The starting design is a nanobody that sits against a peptidoglycan-binding domain-containing protein from Actinomycetes.

The target sequence, possibly a single domain of that protein: MAVSVAMLGSGLLGVATATPASAATPTCDWVGSYAGAWVPMHRGTSTVNCNMVQGTNSPAVQKLQYSMNLCYGENLSLDGDFGPATKAALIRTQRKAGTPADGQYGPNTRTAMYHQAINGGCTRVP

The starting nanobody: EVQLQASGGGFVQPGGSLRLSCAASGYTDSLQAMGWFRQAPGKEREFVSAITTRGGVTTYYADSVKGRFTISRDNSKNTVYLQMNSLRAEDTATYYCAPNFLTEGVRREKSYFYWGQGTQVTVSS

Here is the predicted structure of the unmutated complex.
């Protein structure tokens, strides 16, 4: 809904609000190299600024599961299914990483948690 | 995106040989392994072979094909090959290749998310 007619002094409809539907953060559905780590990524735009939530299935979720197993001692199945077990593990990971523990992976969680380093071990990424 | 193209199938008599190819293109830098699976009509897709695509070479085979099939890679072409020797009627199937982003769980179908169209192998006298 665009309200480009947001008139001067108009009431409820008086603001020219851009409805940038394209501003939504995309779903991570792929894996890429980023800042020395293997990181969940949105393949269509090659961005690490993407989200994963319960109910998704992808290589990106699989990589998140692997990083939590490797870096946080979790014991998840590496099946790429973001189910209740993956969400619970992410909440624990978020608490350890010092970011809001809402069980949703996004850019704030990306920068807070350790990921599988390309050359072994675990590293944080920007 | 990764795109996969399997080729090299055909008709062959028992005891014969075929060489399948799986060429990967697109965004391939995060692939860790490539797997071959096969599916005969009315059956579940089953693991055949896999090979790592980064670092040192590690190969995996289903028991039913060990000693008869050899998997190899040419990373300069982003291509994996499956040399199938001593073919039997039970090897008749559509053969699929798929990328894996881990080197763990390479035998499990659920560890693969994207499949090419496959290539038909028919072994009959």

Every structure and outcome here comes from computer prediction, and nothing has been measured in a lab. Residues are numbered sequentially along each chain, not by an antibody scheme.

The nanobody's CDR3 loop lays Phe101 and Tyr114 against target Trp30 and Pro59, with its Leu102 and Phe113 along the target helix that carries Gln62. In CDR1, Tyr27 and Ser30 meet the target strand running from Trp30 to Gly32. Arg54 of CDR2 rests on target Trp38, and framework Glu1 reaches target Arg43. Each trial alters the working design, the best nanobody so far.

The first trial makes Phe113Leu in CDR3, and predicted affinity decreases sharply. The phenyl ring lies across target Asn57, Ser58, Pro59, Gln62, Asp79 and Gly80, whereas the leucine variant cannot be placed reliably. Leucine is still hydrophobic, so this patch probably needs the ring's breadth and flatness.

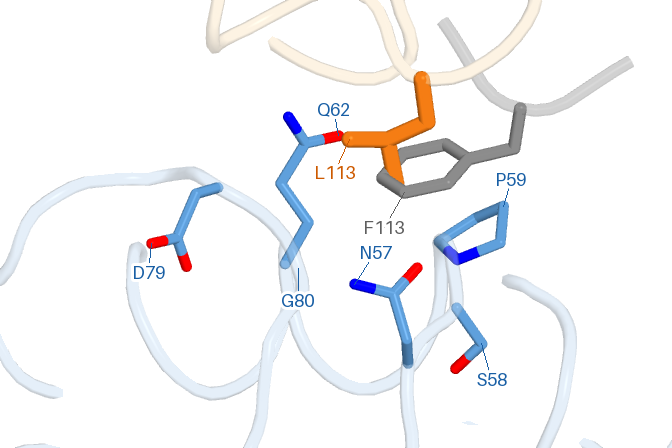
Phe113Leu, with the old side chain in gray, the new one in orange, and target residues including Pro59, Gln62 and Asp79 in blue. The close-ups each come from a single predicted structure, whose polar contacts are dashed; the text counts only contacts that most of the models share.

With Asp29Phe + Tyr114Ser, computed binding goes far down. The binder's Asp29, in CDR1, only grazes target Trp38, but Tyr114 nestles against target Trp30, Arg43 and Pro59 and hydrogen-bonds to that arginine. The variant has no dependable binding orientation. Losing the tyrosine is a plausible cause, though the paired changes cannot be separated here.

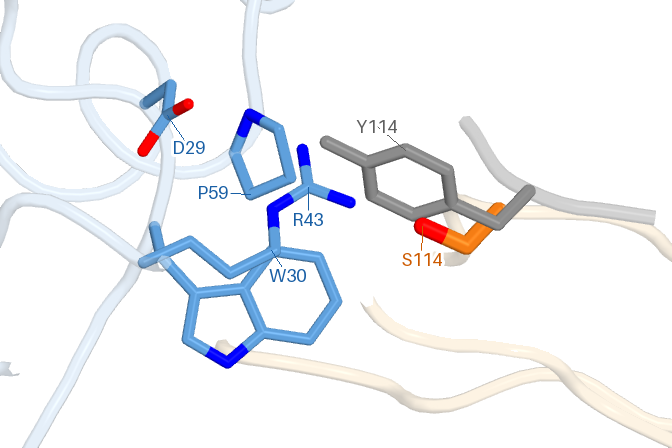
Tyr114Ser beside target Asp29, Trp30, Arg43 and Pro59.

Asp29Arg gives lower predicted affinity. The aspartate's faint contact with target Trp38 does little to explain why the arginine variant's placement is uncertain. A long, positive side chain may suit this part of CDR1 poorly.

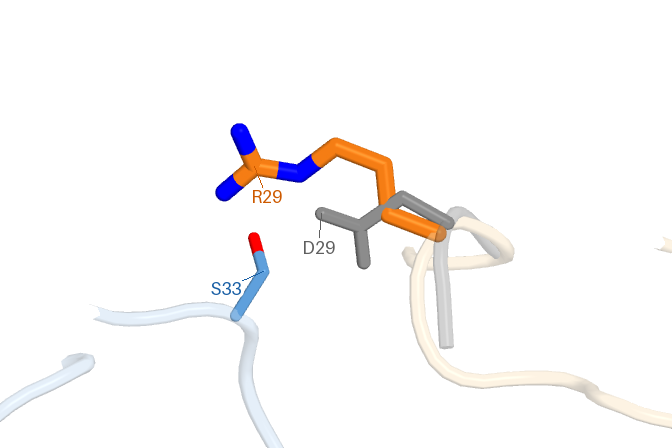
Asp29Arg near target Ser33.

Gln32Met, also in CDR1, leaves computed binding about the same. Glutamine just brushes target Trp38, and methionine makes no lasting contact, so the amide appears dispensable. The starting sequence remains the working design.

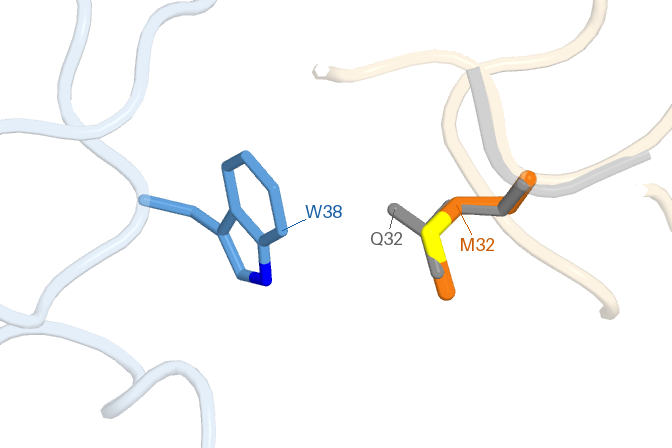
Gln32Met near target Trp38.

After Tyr114Arg, predicted affinity is much lower. The tyrosine's fit among target Trp30, Arg43 and Pro59 gives way to a complex with no clear arrangement. Loss of the aromatic ring is a likely reason, and a positive charge beside target Arg43 may add repulsion.

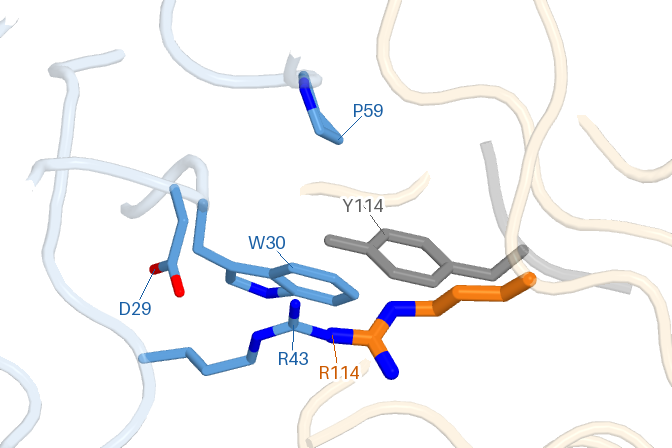
Tyr114Arg, laid onto the earlier design's pose, with target Asp29, Trp30, Arg43 and Pro59.

With Phe101Ile in CDR3, predicted affinity increases greatly. Phenylalanine touches target Trp30, Val31 and Pro59, with a backbone hydrogen bond to Lys63. Isoleucine keeps the Trp30 and Val31 contacts and leans against Lys63. Elsewhere, binder Glu1 gains a salt bridge to target Arg43, while binder Tyr27 settles against that arginine and hydrogen-bonds to its backbone. The smaller, branched side chain may let the whole nanobody seat better. This becomes the working design.

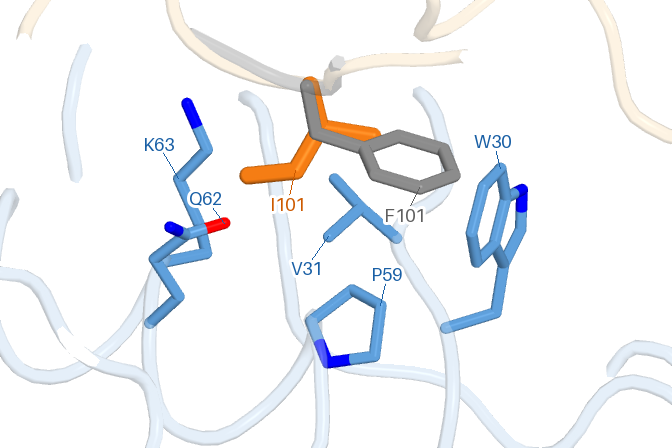
Phe101Ile among target Trp30, Val31, Pro59, Gln62 and Lys63.

Gln32Ile sends computed binding steeply down. Glutamine hardly reaches target Trp38 and isoleucine has no steady partner, yet target Arg43 loses its salt bridge to binder Glu1 and its hydrogen bonds to binder Tyr27 and Tyr114. Since unbranched methionine is tolerated in the starting design, branching close to the backbone may distort CDR1.

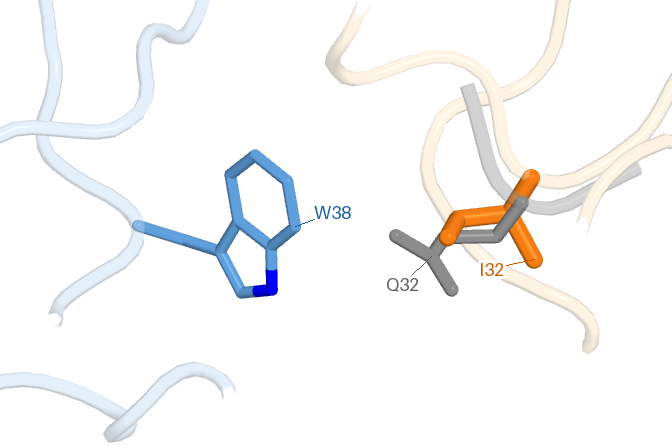
Gln32Ile near target Trp38.

Predicted affinity is essentially unchanged by Glu104Arg. This CDR3 glutamate lies against target Tyr66 and hydrogen-bonds to it. Arginine touches target Leu78 instead, and binder Ile101 gains a backbone hydrogen bond to target Lys63. The trade appears even despite the reversed charge, and the working design keeps Glu104.

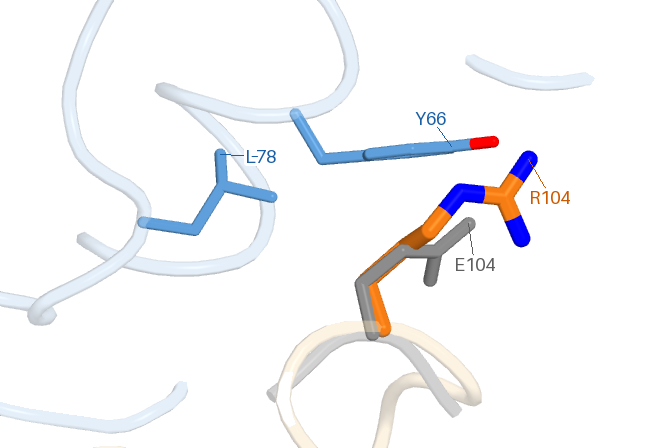
Glu104Arg with target Tyr66 and Leu78.

With Glu104Gly, predicted affinity decreases. Glycine gives up target Tyr66 without finding another partner, and binder Tyr27 and Tyr114 lose their hydrogen bonds to target Arg43. Having a side chain that reaches the target seems to matter more than its charge, although glycine may also loosen the loop.

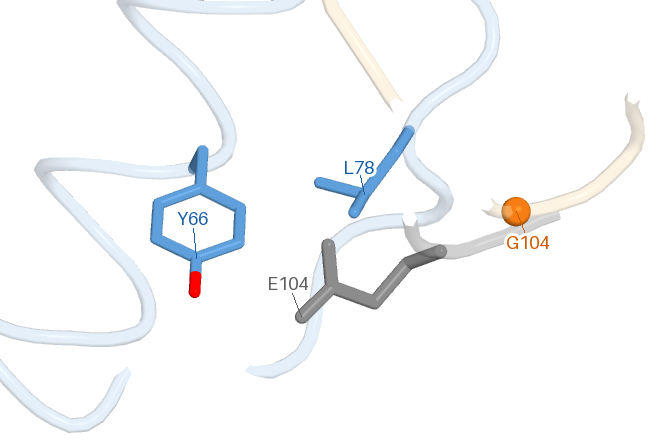
Glu104Gly with target Tyr66 and Leu78.

The next trial pairs Asp29Ser + Gly105Arg, and computed binding goes up. Binder Ser29 stays at the margin, skimming target Ser33 and Trp38. In CDR3, where Gly105 has no stable contact, arginine lies against target Leu78 and hydrogen-bonds to its backbone, a job suited to its long stem and polar tip.

Binder Tyr27 also shifts from target Arg43 to Gly32 and the backbone of Ser33, and binder Tyr114 loses its hydrogen bond to target Arg43. This trial alone cannot divide the credit, and both changes enter the working design.

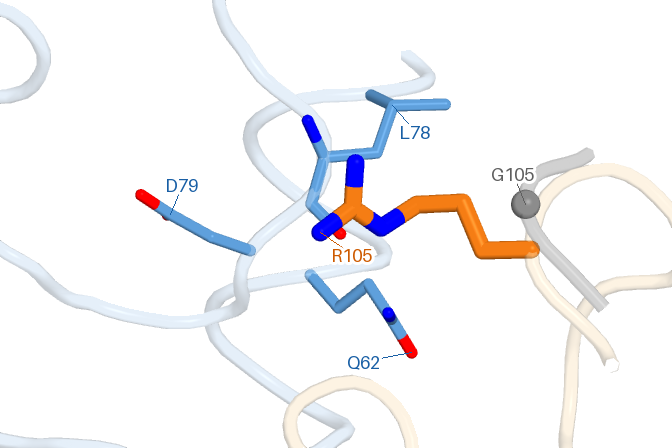
Gly105Arg beside target Gln62, Leu78 and Asp79.

Ser30Ile makes predicted affinity far lower. This CDR1 serine hydrogen-bonds to target Trp30 and the backbone of Val31 while fitting against Val31 and Trp38. With isoleucine, no trustworthy pose emerges. Its side chain cannot make those bonds and is probably too bulky for the space.

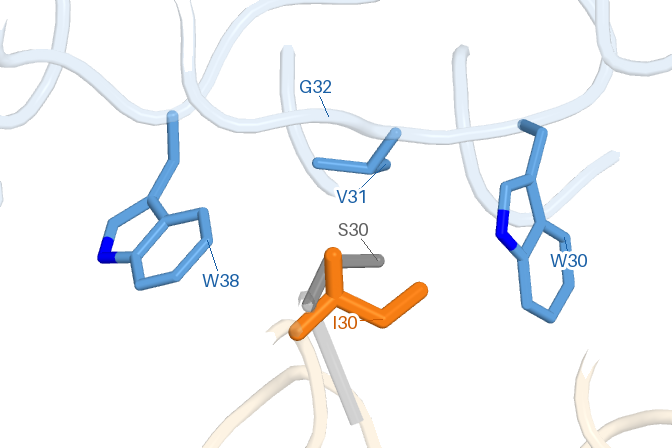
Ser30Ile among target Trp30, Val31, Gly32 and Trp38.

With Ser111Leu in CDR3, computed binding goes down a long way. Serine hydrogen-bonds to target Gln62, whereas leucine bonds to it through the backbone and touches target Asp79. Meanwhile, the binder loses Glu1's salt bridge to target Arg43, Ile101's contact with target Pro59 and Arg105's hydrogen bond to target Leu78. The added bulk may nudge the nanobody out of position.

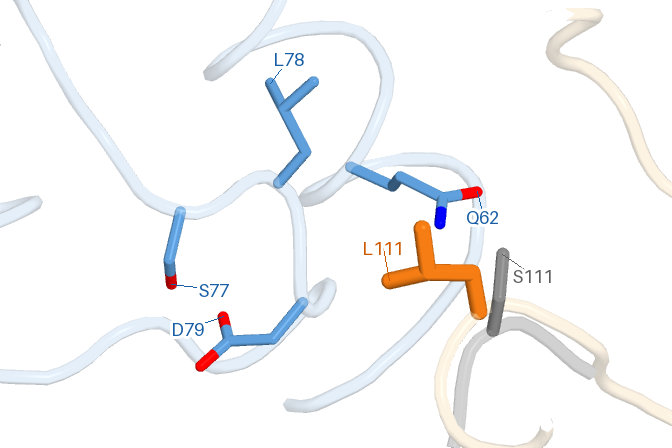
Ser111Leu with target Gln62, Ser77, Leu78 and Asp79.

Tyr114Asp decreases predicted affinity severely. In the working design, the tyrosine covers target Trp30, Arg43 and Pro59 and hydrogen-bonds to the backbone of target Asp29. Aspartate offers only a salt bridge to target Arg43, and binder Glu1 loses its own. Binder Tyr27 also lets go of target Gly32 and Ser33. Complementary charge is apparently no substitute for the ring.

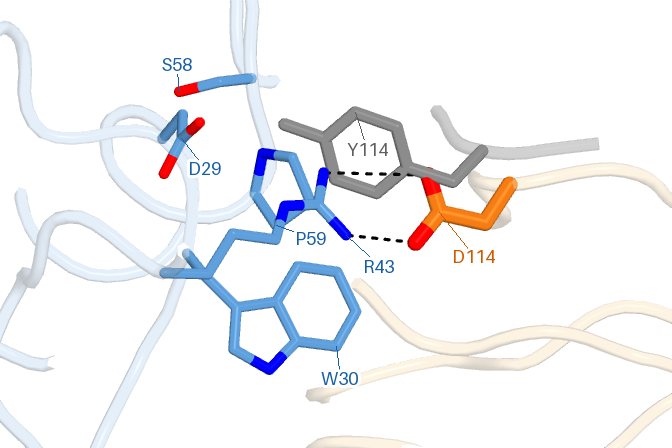
Tyr114Asp among target Asp29, Trp30, Arg43, Ser58 and Pro59.

For Ile101Val + Tyr114Leu, predicted affinity is much lower. Valine keeps target Val31 and Pro59 and makes a backbone hydrogen bond to Lys63, but no longer reaches Trp30 or Gln62. Of the tyrosine's partners, leucine retains only target Trp30. Both side chains are smaller and may leave this surface underfilled, but neither can be blamed alone.

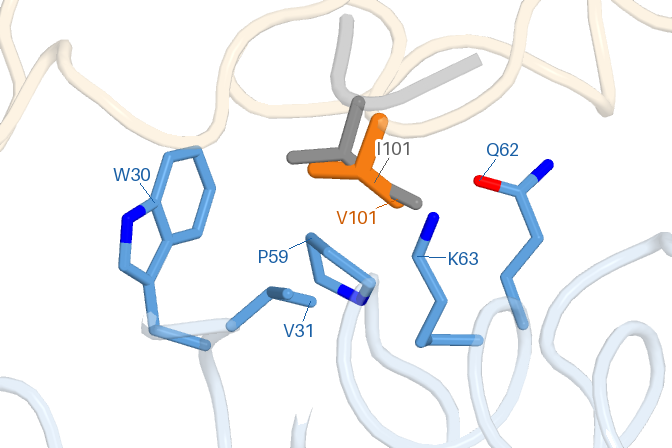
Ile101Val among target Trp30, Val31, Pro59, Gln62 and Lys63.

Met34Ile, at the end of CDR1, sends computed binding up. Neither side chain keeps in touch with the target, so the contacts do not explain the gain. This position usually points into a nanobody's core, where isoleucine might support the loop better. The change joins the working design.

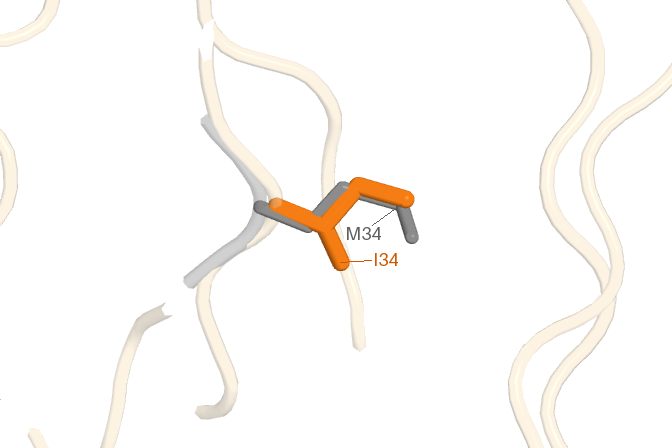
Met34Ile, with no target residue close enough to be drawn.

Ser29Asp restores the binder's original residue, and predicted affinity holds about level. Either side chain only skims target Ser33 and Trp38. This suggests that Gly105Arg supplies the gain in the earlier pair. The working design keeps Ser29.

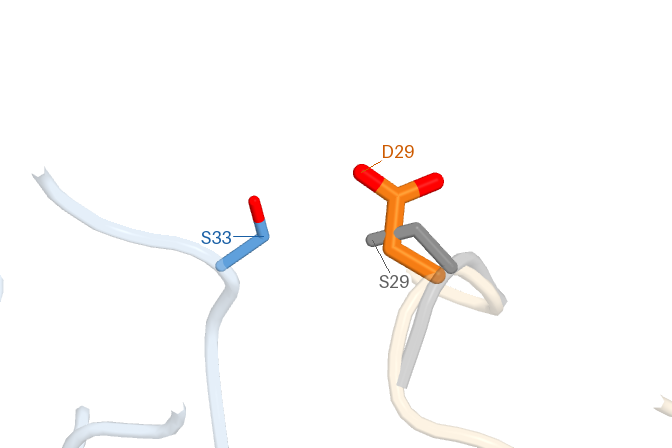
Ser29Asp near target Ser33.

The best design overall carries Asp29Ser + Met34Ile + Phe101Ile + Gly105Arg. Its predicted affinity is far higher than the starting design's, and its interface is modelled with confidence.

Its sequence: EVQLQASGGGFVQPGGSLRLSCAASGYTSSLQAIGWFRQAPGKEREFVSAITTRGGVTTYYADSVKGRFTISRDNSKNTVYLQMNSLRAEDTATYYCAPNILTERVRREKSYFYWGQGTQVTVSS

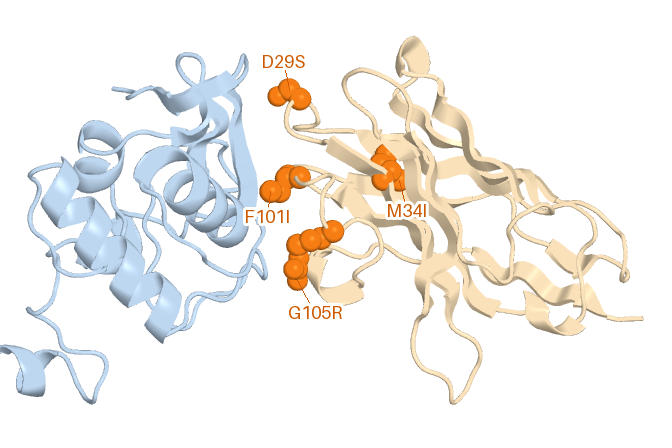
The whole final complex, with the target in pale blue, the binder in pale orange and side chains that differ from the start as orange spheres.

The predictions favor a binder that covers target Trp30, Val31 and Pro59 with well-fitted hydrophobic surface. On the nanobody, that means tyrosine at 114, phenylalanine at 113 and isoleucine in preference to phenylalanine at 101. Around these, they favor small hydrogen-bonding serines at binder positions 30 and 111, an arginine at 105 reaching target Leu78, and a long side chain of either charge at 104. Away from the interface, isoleucine is preferred to methionine at 34. Binder Glu1, Tyr27 and Leu102 also form part of the interface, though no trial tests them.

The changes to avoid in the binder, by the same predictions, are removing the rings at 113 and 114, putting bulky hydrophobic residues at 30 or 111, and using glycine at 104. Even positions that hardly meet the target need care, since arginine at 29 and isoleucine at 32 both lower predicted affinity.